Side-chain swaps in a minibinder against ribosomal RNA small subunit methyltransferase G

The starting design was an 86-residue minibinder that laid four strands against ribosomal RNA small subunit methyltransferase G from Alcaligenaceae, with a helix touching one edge of the site. All structures and binding effects described here were computed, and none was measured.

Target sequence, possibly one domain of the protein: MEIATDYRNRIADAAQKLGLALSDLQIGQLQKYVHSLLKWNRTYNLTALRAPDQVLIHHIFDSLALIPPFLKYLDTNRKGKSGTLVDVGSGGGLPGVVLAICFPDWQVYCVDAVEKKTAFIRQLRGALQLQNLQACHGRIEQLSNLNADVIVSRAFASLQDFVELSSKHLKPHGVFIAMKGLTPEKEIQDLTLHTDWKIWHIDTLEVPDLNAQRCLVWIRS

Starting binder sequence: MEEEERHIIVEVEKDGYALRIVADIVGNRIFIEAAFFDLKTGKALDQNHYILNKPASKMSDEEVRKFLEEFAEKLLEKLKEYYEKQ

Backbone model:
Amino acid sequence: MEIATDYRNRIADAAQKLGLALSDLQIGQLQKYVHSLLKWNRTYNLTALRAPDQVLIHHIFDSLALIPPFLKYLDTNRKGKSGTLVDVGSGGGLPGVVLAICFPDWQVYCVDAVEKKTAFIRQLRGALQLQNLQACHGRIEQLSNLNADVIVSRAFASLQDFVELSSKHLKPHGVFIAMKGLTPEKEIQDLTLHTDWKIWHIDTLEVPDLNAQRCLVWIRS
Amino acid sequence: MEEEERHIIVEVEKDGYALRIVADIVGNRIFIEAAFFDLKTGKALDQNHYILNKPASKMSDEEVRKFLEEFAEKLLEKLKEYYEKQ
């Protein structure tokens, strides 16, 4: 007999470490998301991580760490105004589903080329009651314009590929956010040499319970 | 037209560490999640994601697996070196 482990206290503690004021509803949605990922992973291998604790830290807390710099961006550059966000190469919905939970006034598109991954994300809209979440099956460059204010990805091996494949979806004055481990100096050099896109700034992230390098690279025209 | 989706899992081990790759191949793109483990503790130390452009539609599963094993071995060495300095 197995009883689903309750992660709500650990999620609340991670949010507190990040200075986030998550509601009980949002914490509950994040827990349901963890349980859904673990359930689907047993059948479909959505992630390379096997243990529930590892999924919580490396996927959920890793995605929550994006939120403090995103809030700063909203306050300083958008006056708190909501918009449209596209998560490219979303996989099991990371960071897009976490962002949809934490920013219910934002429209979030999770794009992935793998059908089973978008099928998983699509069912989460109902299961988590996320009216602002949409799953899009396809390659980003082949989809009709999504009119994004923000395009985020954790998946691209190259910053140049990320912006060139995704740029038709970005509104004027929109931004790209690349989630990276170490500062990607070669990728930054290649982007600067081969495109008109500019590095705006780089945030170093601290992920609760994780001792690994993480950063965000912000890119705009 | 239906795009072929292929799913390949690879693990490599060296010096008390493992790197596990879960890869999905759709046409000429390989979507990779890589998890880096300390085998003594069973703890995942890191995970990374990649989208690679390769002519995978012209490669057999054996050829893709060999490529992924080579990719994993290089990534494992890089991560091992980094984490042993901490």

The binder's first three strands lay over the target loop from Asn45 to Arg50 and the stretch from Ala113 to Lys117. Its fourth strand ran past the target's His58 and paired with the backbone of Ala155. Salt bridges joined the binder's Glu3, Asp24, Arg29 and Asp46 to the target's Arg139, Lys117, Glu141 and Arg214, respectively.

The first variant, Gln47Asn, was predicted to stabilize the complex relative to the starting design. On the binder's fourth strand, Gln47 had rested against the target's Leu49 and His58, with hydrogen bonds to the His58 backbone and, through its own backbone, to Arg214. Asparagine, shorter by one methylene, kept all of this except the bond to His58. The contacts alone did not explain the gain, although a shorter amide may fit the space more easily. The swap was carried forward.

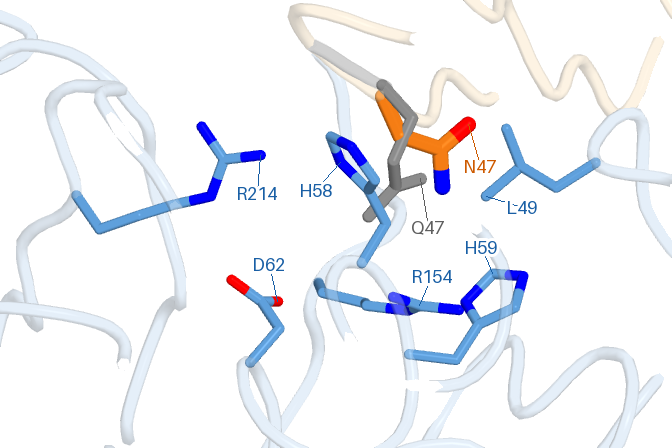
Gln47Asn near the target's Leu49, His58 and Arg214, with the old side chain in gray, the new one in orange and target residues in blue. Throughout, dashed lines are the polar contacts of just the one model drawn; a bond that most other predictions lack is treated as absent in the text.

With Ala44His, modelled affinity fell far below that of the best design so far. The binder's Ala44, also on the fourth strand, sat against the target's Gln54 and His58 and made a backbone hydrogen bond to the latter. Histidine retained these contacts and reached Leu49 too, but the binder's Ile9, Arg20 and Ala35 lost their packing against the target's Asn45, Arg50 and Leu49, respectively. A ring in place of a methyl group probably pushed the neighboring strands away.

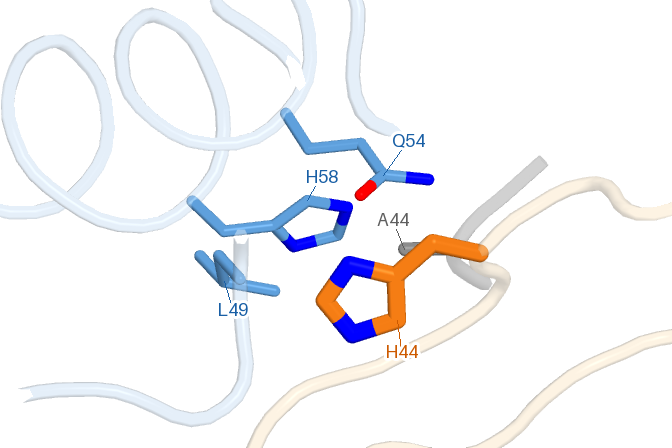
Ala44His beside the target's Leu49, Gln54 and His58.

Arg20Tyr/Glu33Lys severely impaired predicted binding. On the second strand, the binder's Arg20 had bonded to the backbone of the target's Ala48 and lain against Arg50. On the third, its Glu33 had nestled against the target's Thr47 and Ala48, hydrogen bonding to both. The variant could not be placed on the target with confidence, so its contacts were unknown. Lysine cannot accept hydrogen bonds as a carboxylate does, which may have mattered, but the two swaps could not be separated.

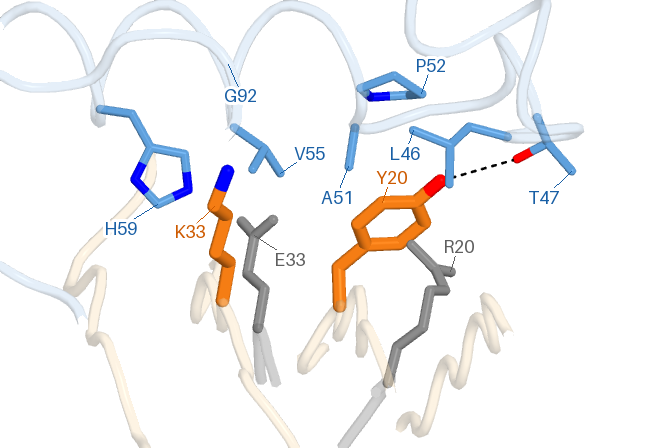
Arg20Tyr/Glu33Lys, with target residues including Leu46, Thr47 and His59.

Recognition of the target was expected to deteriorate sharply with Glu33His/Ala44Tyr. The binder's His33 preserved the glutamate's contacts with the target's Thr47 and Ala48 and added one with Leu49. Its Tyr44, however, gave up the target's Gln54 and His58, backbone bond included, and met Val55 instead. The binder's Ala35 and Asn47 also lost packing against the target's Leu49 and His58, respectively. This was consistent with limited room at binder position 44, though a cost from His33 could not be excluded.

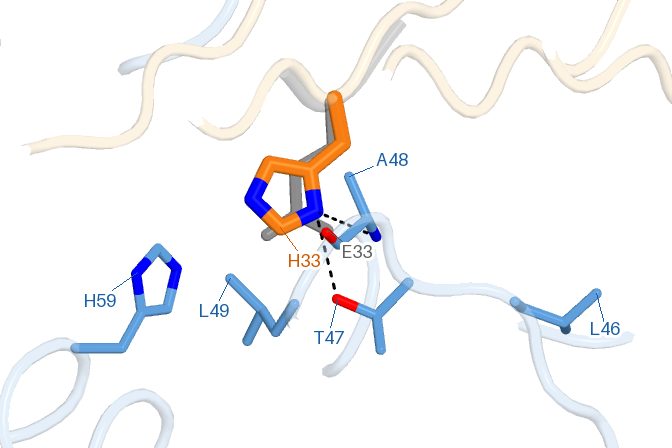
Glu33His alongside the target's Thr47, Ala48, Leu49 and His59.

Ile9Asp/Leu45Ile left the predicted stability of the complex essentially unchanged. On the binder's first strand, Asp9 replaced a nonpolar contact with the target's Asn45 by a hydrogen bond, a reasonable exchange beside an amide. On the fourth strand, Ile45 only grazed the target's His58, Leu210 and Ala212, as leucine had. The binder's Ala35 lost contact with the target's Leu49 here too, so that loss did not always signal a worse design. Neither swap was kept.

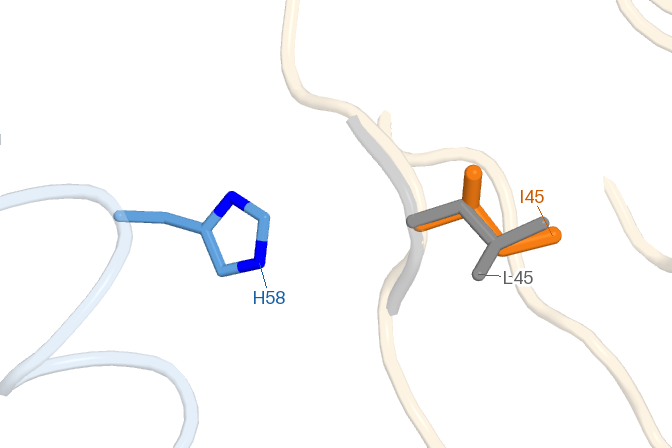
Leu45Ile near the target's His58.

For Glu73Lys, computed affinity roughly matched that of the best design so far. Neither side chain at this position in the binder's helix made lasting contact with the target, which probably explains why reversing the charge mattered so little.

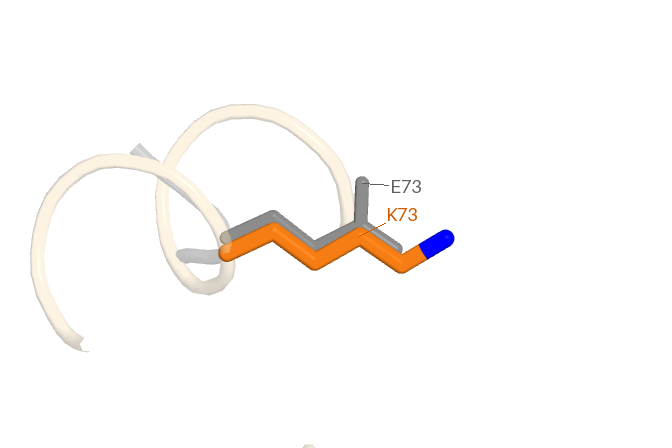
Glu73Lys, with no target residue close enough to be drawn.

Tyr50Phe/Ser57Ala did not appreciably move predicted binding. The binder's Tyr50, on the fourth strand, had only brushed the target's Ala155 and Ala157. Phenylalanine lay against Ala157 and paired with Ala155 backbone to backbone, suggesting that the hydroxyl was dispensable beside these small nonpolar residues. Binder position 57, in a loop, stayed clear of the target as either serine or alanine.

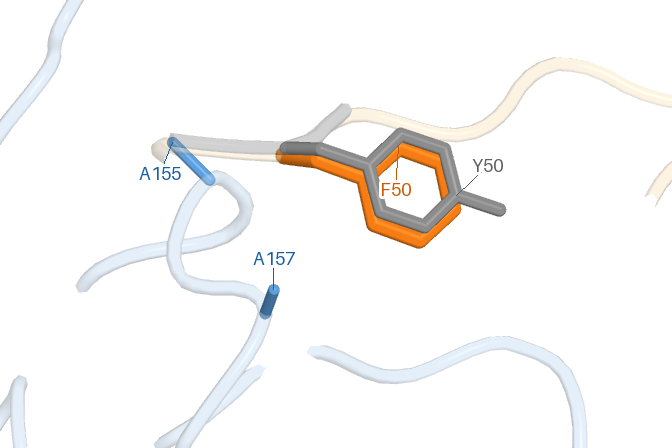
Tyr50Phe next to the target's Ala155 and Ala157.

Asn47Trp was expected to weaken recognition of the target. The indole kept the asparagine's contacts with the target's Leu49 and His58 and extended to His59 and Arg154, but the backbone bond to Arg214 disappeared. Elsewhere the binder's Phe31 gained contact with the target's Val114, while its Glu33 lost both hydrogen bonds to the target's Thr47 and Ala48, along with its packing against Ala48. The large ring seemed to win surface at the expense of nearby polar contacts, in keeping with a preference for a compact side chain here.

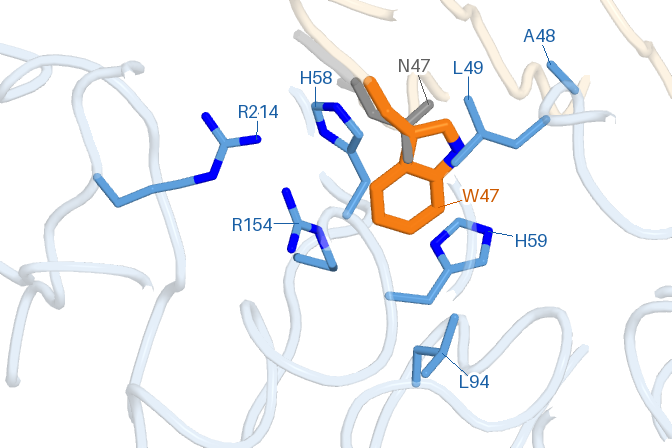
Asn47Trp among target residues including Leu49, His58, His59 and Arg154.

Glu33Tyr destabilized the modelled complex. Whereas the binder's glutamate had hydrogen bonded to the target's Thr47 and the Ala48 backbone, tyrosine found no consistent partner. The binder's Asn47 gained hydrogen bonds to the target's His58 and Arg154 but left Leu49. As a single swap, this variant gave the clearest evidence that the hold of position 33 on the target loop mattered.

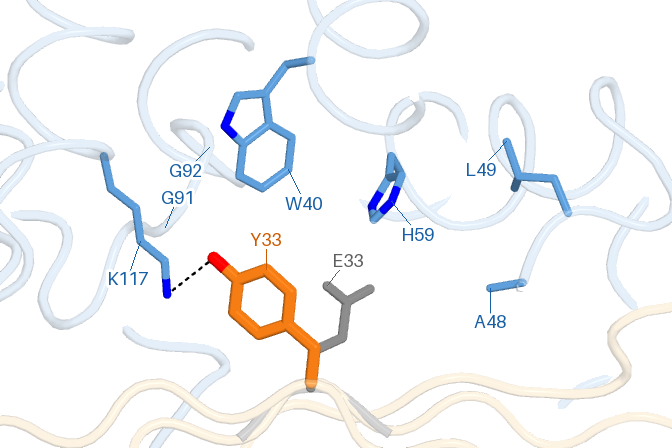
Glu33Tyr with target residues including Ala48, Leu49, His59 and Lys117.

The Gln86His variant had about the same predicted affinity as the best design so far. Both glutamine and histidine at the binder's C-terminus made only glancing contact with the target's Asn211, so there was probably little to gain or lose.

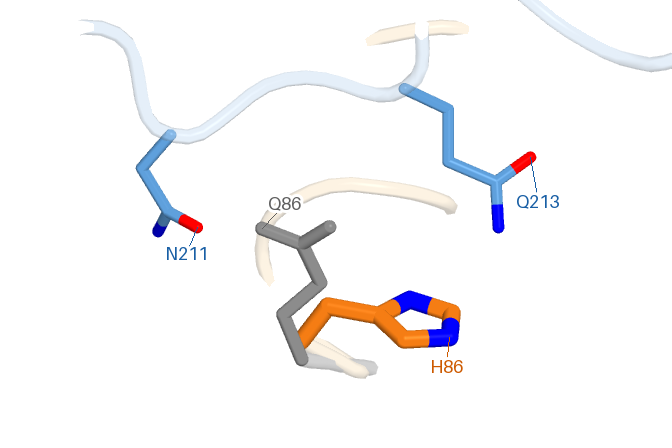
Gln86His near the target's Asn211 and Gln213.

Phe31Tyr/Asn48His improved predicted binding. On the binder's third strand, Tyr31 rested on the target's Ala113 just as phenylalanine had. On the fourth, His48 made no persistent contact, where asparagine had skimmed the target's Arg214. The visible changes lay elsewhere: the binder's Asn47 gained hydrogen bonds to the target's His58 and Arg214, while its Arg20 lost the bond to the target's Ala48 backbone. The benefit may therefore have been indirect, and it could not be assigned to either swap. Both were carried forward, joining Asn47 in the best design so far.

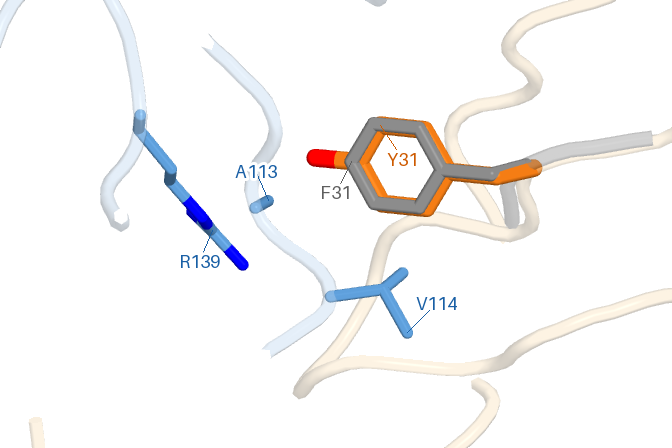
Phe31Tyr beside the target's Ala113, Val114 and Arg139.

With Ile9Phe/Leu45Phe, recognition of the target was expected to deteriorate. The binder's Phe9 lost the isoleucine's contact with the target's Asn45, and its Phe45 remained as marginal as leucine had been. The binder's Ala35 and Phe37 both came away from the target's Leu49, and its Arg20 from Arg50. New contacts from the binder's His7 to the target's Lys116, and from Arg20 to the target's Ala48 backbone, did not compensate. One or both rings may have disturbed how the strands sat on the loop.

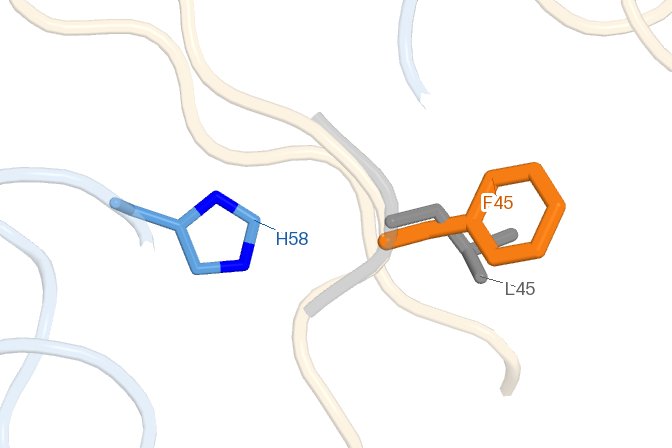
Leu45Phe near the target's His58.

Tyr83Asn left the modelled complex about as stable as before. Near the end of the binder's helix, tyrosine had lightly touched the target's Asn211 and Ala212, and asparagine made no regular contact. The binder's Asp46 gained packing against the target's Ala212, and its Arg20 regained the bond to the target's Ala48. Meanwhile the binder's Asn47 lost its His58 contacts and its backbone bond to Arg214 on the target, a caution against treating any one of those as decisive.

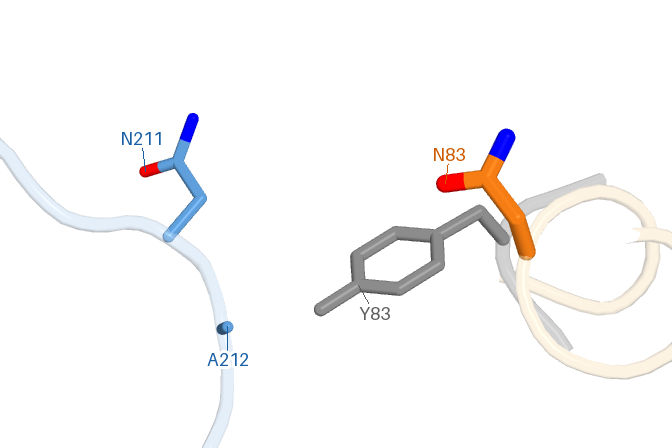
Tyr83Asn next to the target's Asn211 and Ala212.

Computed affinity for Tyr50Phe/Tyr83Phe was level with that of the best design so far. The binder's Phe50 touched the target's Ala157 more lightly than tyrosine had, and its Phe83 stayed on the fringe of the target's Asn211 and Ala212. Neither lost hydroxyl had made a hydrogen bond to the target in the best design so far, which may explain the indifference.

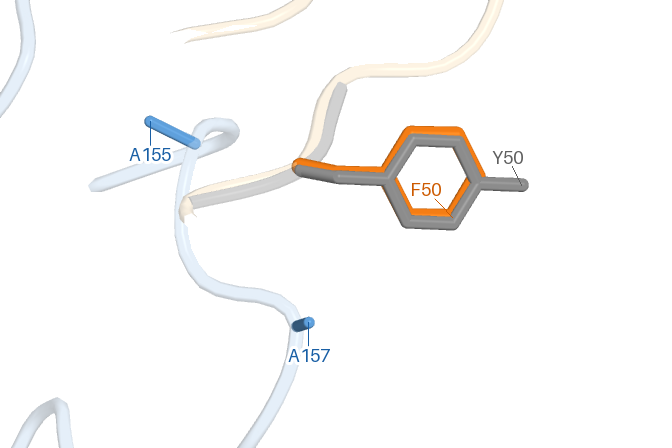
Tyr50Phe alongside the target's Ala155 and Ala157.

Ile9Leu made little difference to predicted binding. Leucine lay against the target's Asn45 as isoleucine had, so the branching of this binder side chain appeared unimportant. The binder's Arg20 again recovered its bond to the target's Ala48 backbone, without evident benefit.

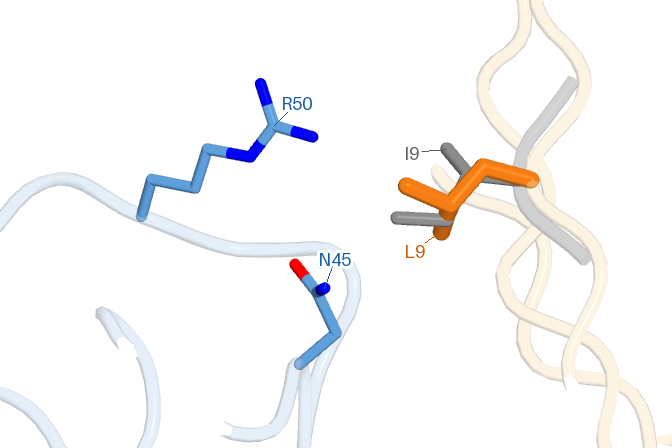
Ile9Leu near the target's Asn45 and Arg50.

Recognition was expected to continue largely unaltered with Ile51Thr/Tyr83Ile. On the binder's fourth strand, threonine traded the isoleucine's packing against the target's Ala155 and Phe156 for a hydrogen bond to the Ala155 backbone. The binder's Ile83 made no lasting contact, and the shifts elsewhere repeated those seen with Tyr83Asn. The new hydroxyl may have offset the lost nonpolar contact.

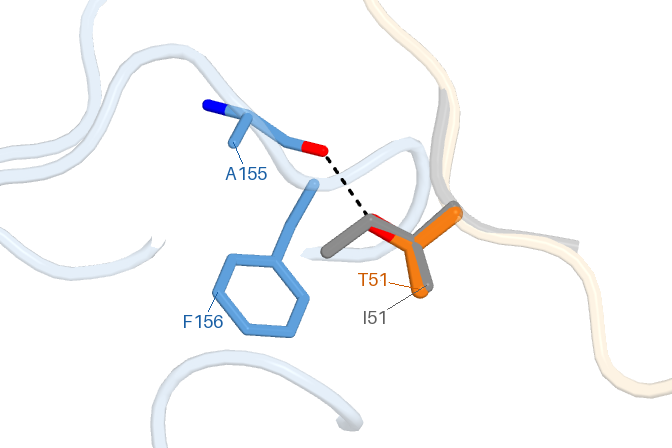
Ile51Thr beside the target's Ala155 and Phe156.

Asp46Phe was predicted to destabilize the complex. On the binder's fourth strand, aspartate had formed a salt bridge with the target's Arg214, whereas phenylalanine merely skirted His58. The binder's Val22 and Ala35 lost packing against the target's Asn45 and Leu49, and its Asn47 lost the hydrogen bond to His58. The binder's Arg20 and Gly42 gained bonds to the target's Ala48 and Gln54, but removing the arginine's charged partner probably outweighed these.

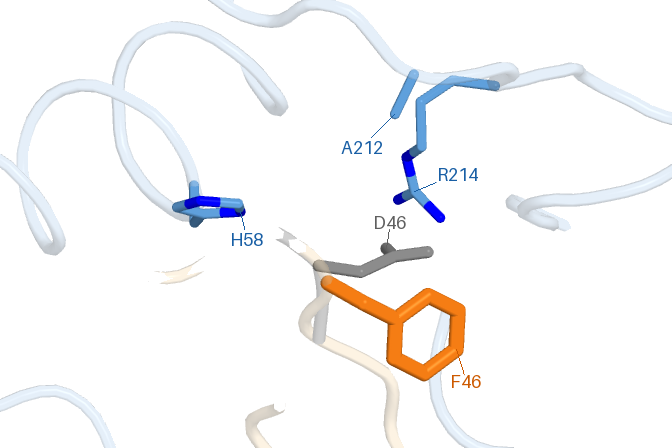
Asp46Phe with the target's His58, Ala212 and Arg214.

For His7Trp, modelled affinity stayed close to that of the best design so far. On the binder's first strand, histidine had hydrogen bonded to the target's Lys116, while tryptophan leaned on Asn45 instead. The binder's Arg20 and Asn28 gained bonds to the target's Ala48 and Arg139, and its Asn47 lost packing against the target's His58. These exchanges apparently balanced, and the swap was not kept.

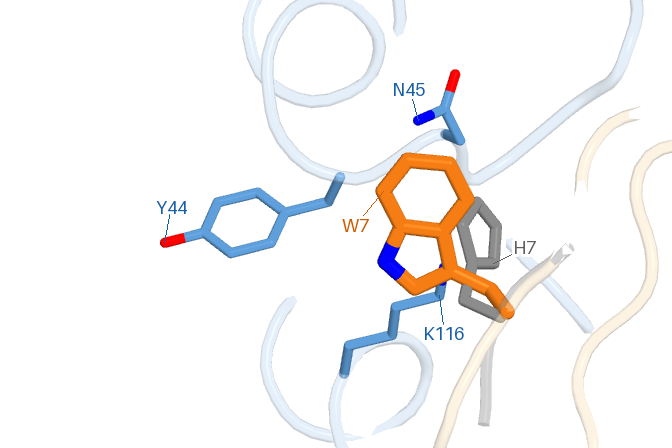
His7Trp near the target's Tyr44, Asn45 and Lys116.

The best design overall carried Phe31Tyr/Gln47Asn/Asn48His. It was predicted to bind far better than the starting design, and its interface was modelled with confidence.

Final binder sequence: MEEEERHIIVEVEKDGYALRIVADIVGNRIYIEAAFFDLKTGKALDNHHYILNKPASKMSDEEVRKFLEEFAEKLLEKLKEYYEKQ

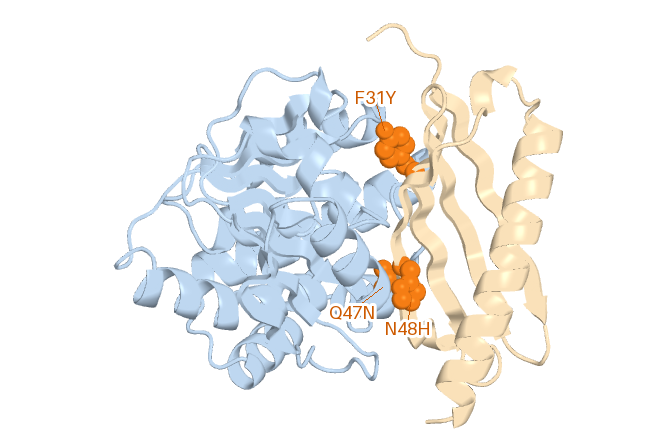
The whole final complex, with the target in pale blue, the binder in pale orange and the side chains that differ from the start as orange spheres.

For this target, the predictions favored compact and polar side chains at the center of the binder's strands: alanine at 44 against the target's Gln54 and His58, aspartate at 46 opposite Arg214, asparagine at 47 against Leu49 and His58, and glutamate at 33 bonding to Thr47 and Ala48. Tyr31 and His48 were favored as a pair. The binder's Ala35 and Phe37 covered the target's Leu49, and its Glu3, Asp24 and Arg29 supplied salt bridges, although these were never varied. Binder positions 7, 50, 51, 73, 83 and 86 tolerated the swaps tried, and position 9 accepted leucine or, alongside Ile45, aspartate. The predictions argued against histidine at 44, tyrosine at 33, phenylalanine at 46 and tryptophan at 47, and against the pairs Arg20Tyr/Glu33Lys, Glu33His/Ala44Tyr and Ile9Phe/Leu45Phe. Above all, they favored keeping bulky rings out of the close fit around the target's Leu49 and His58.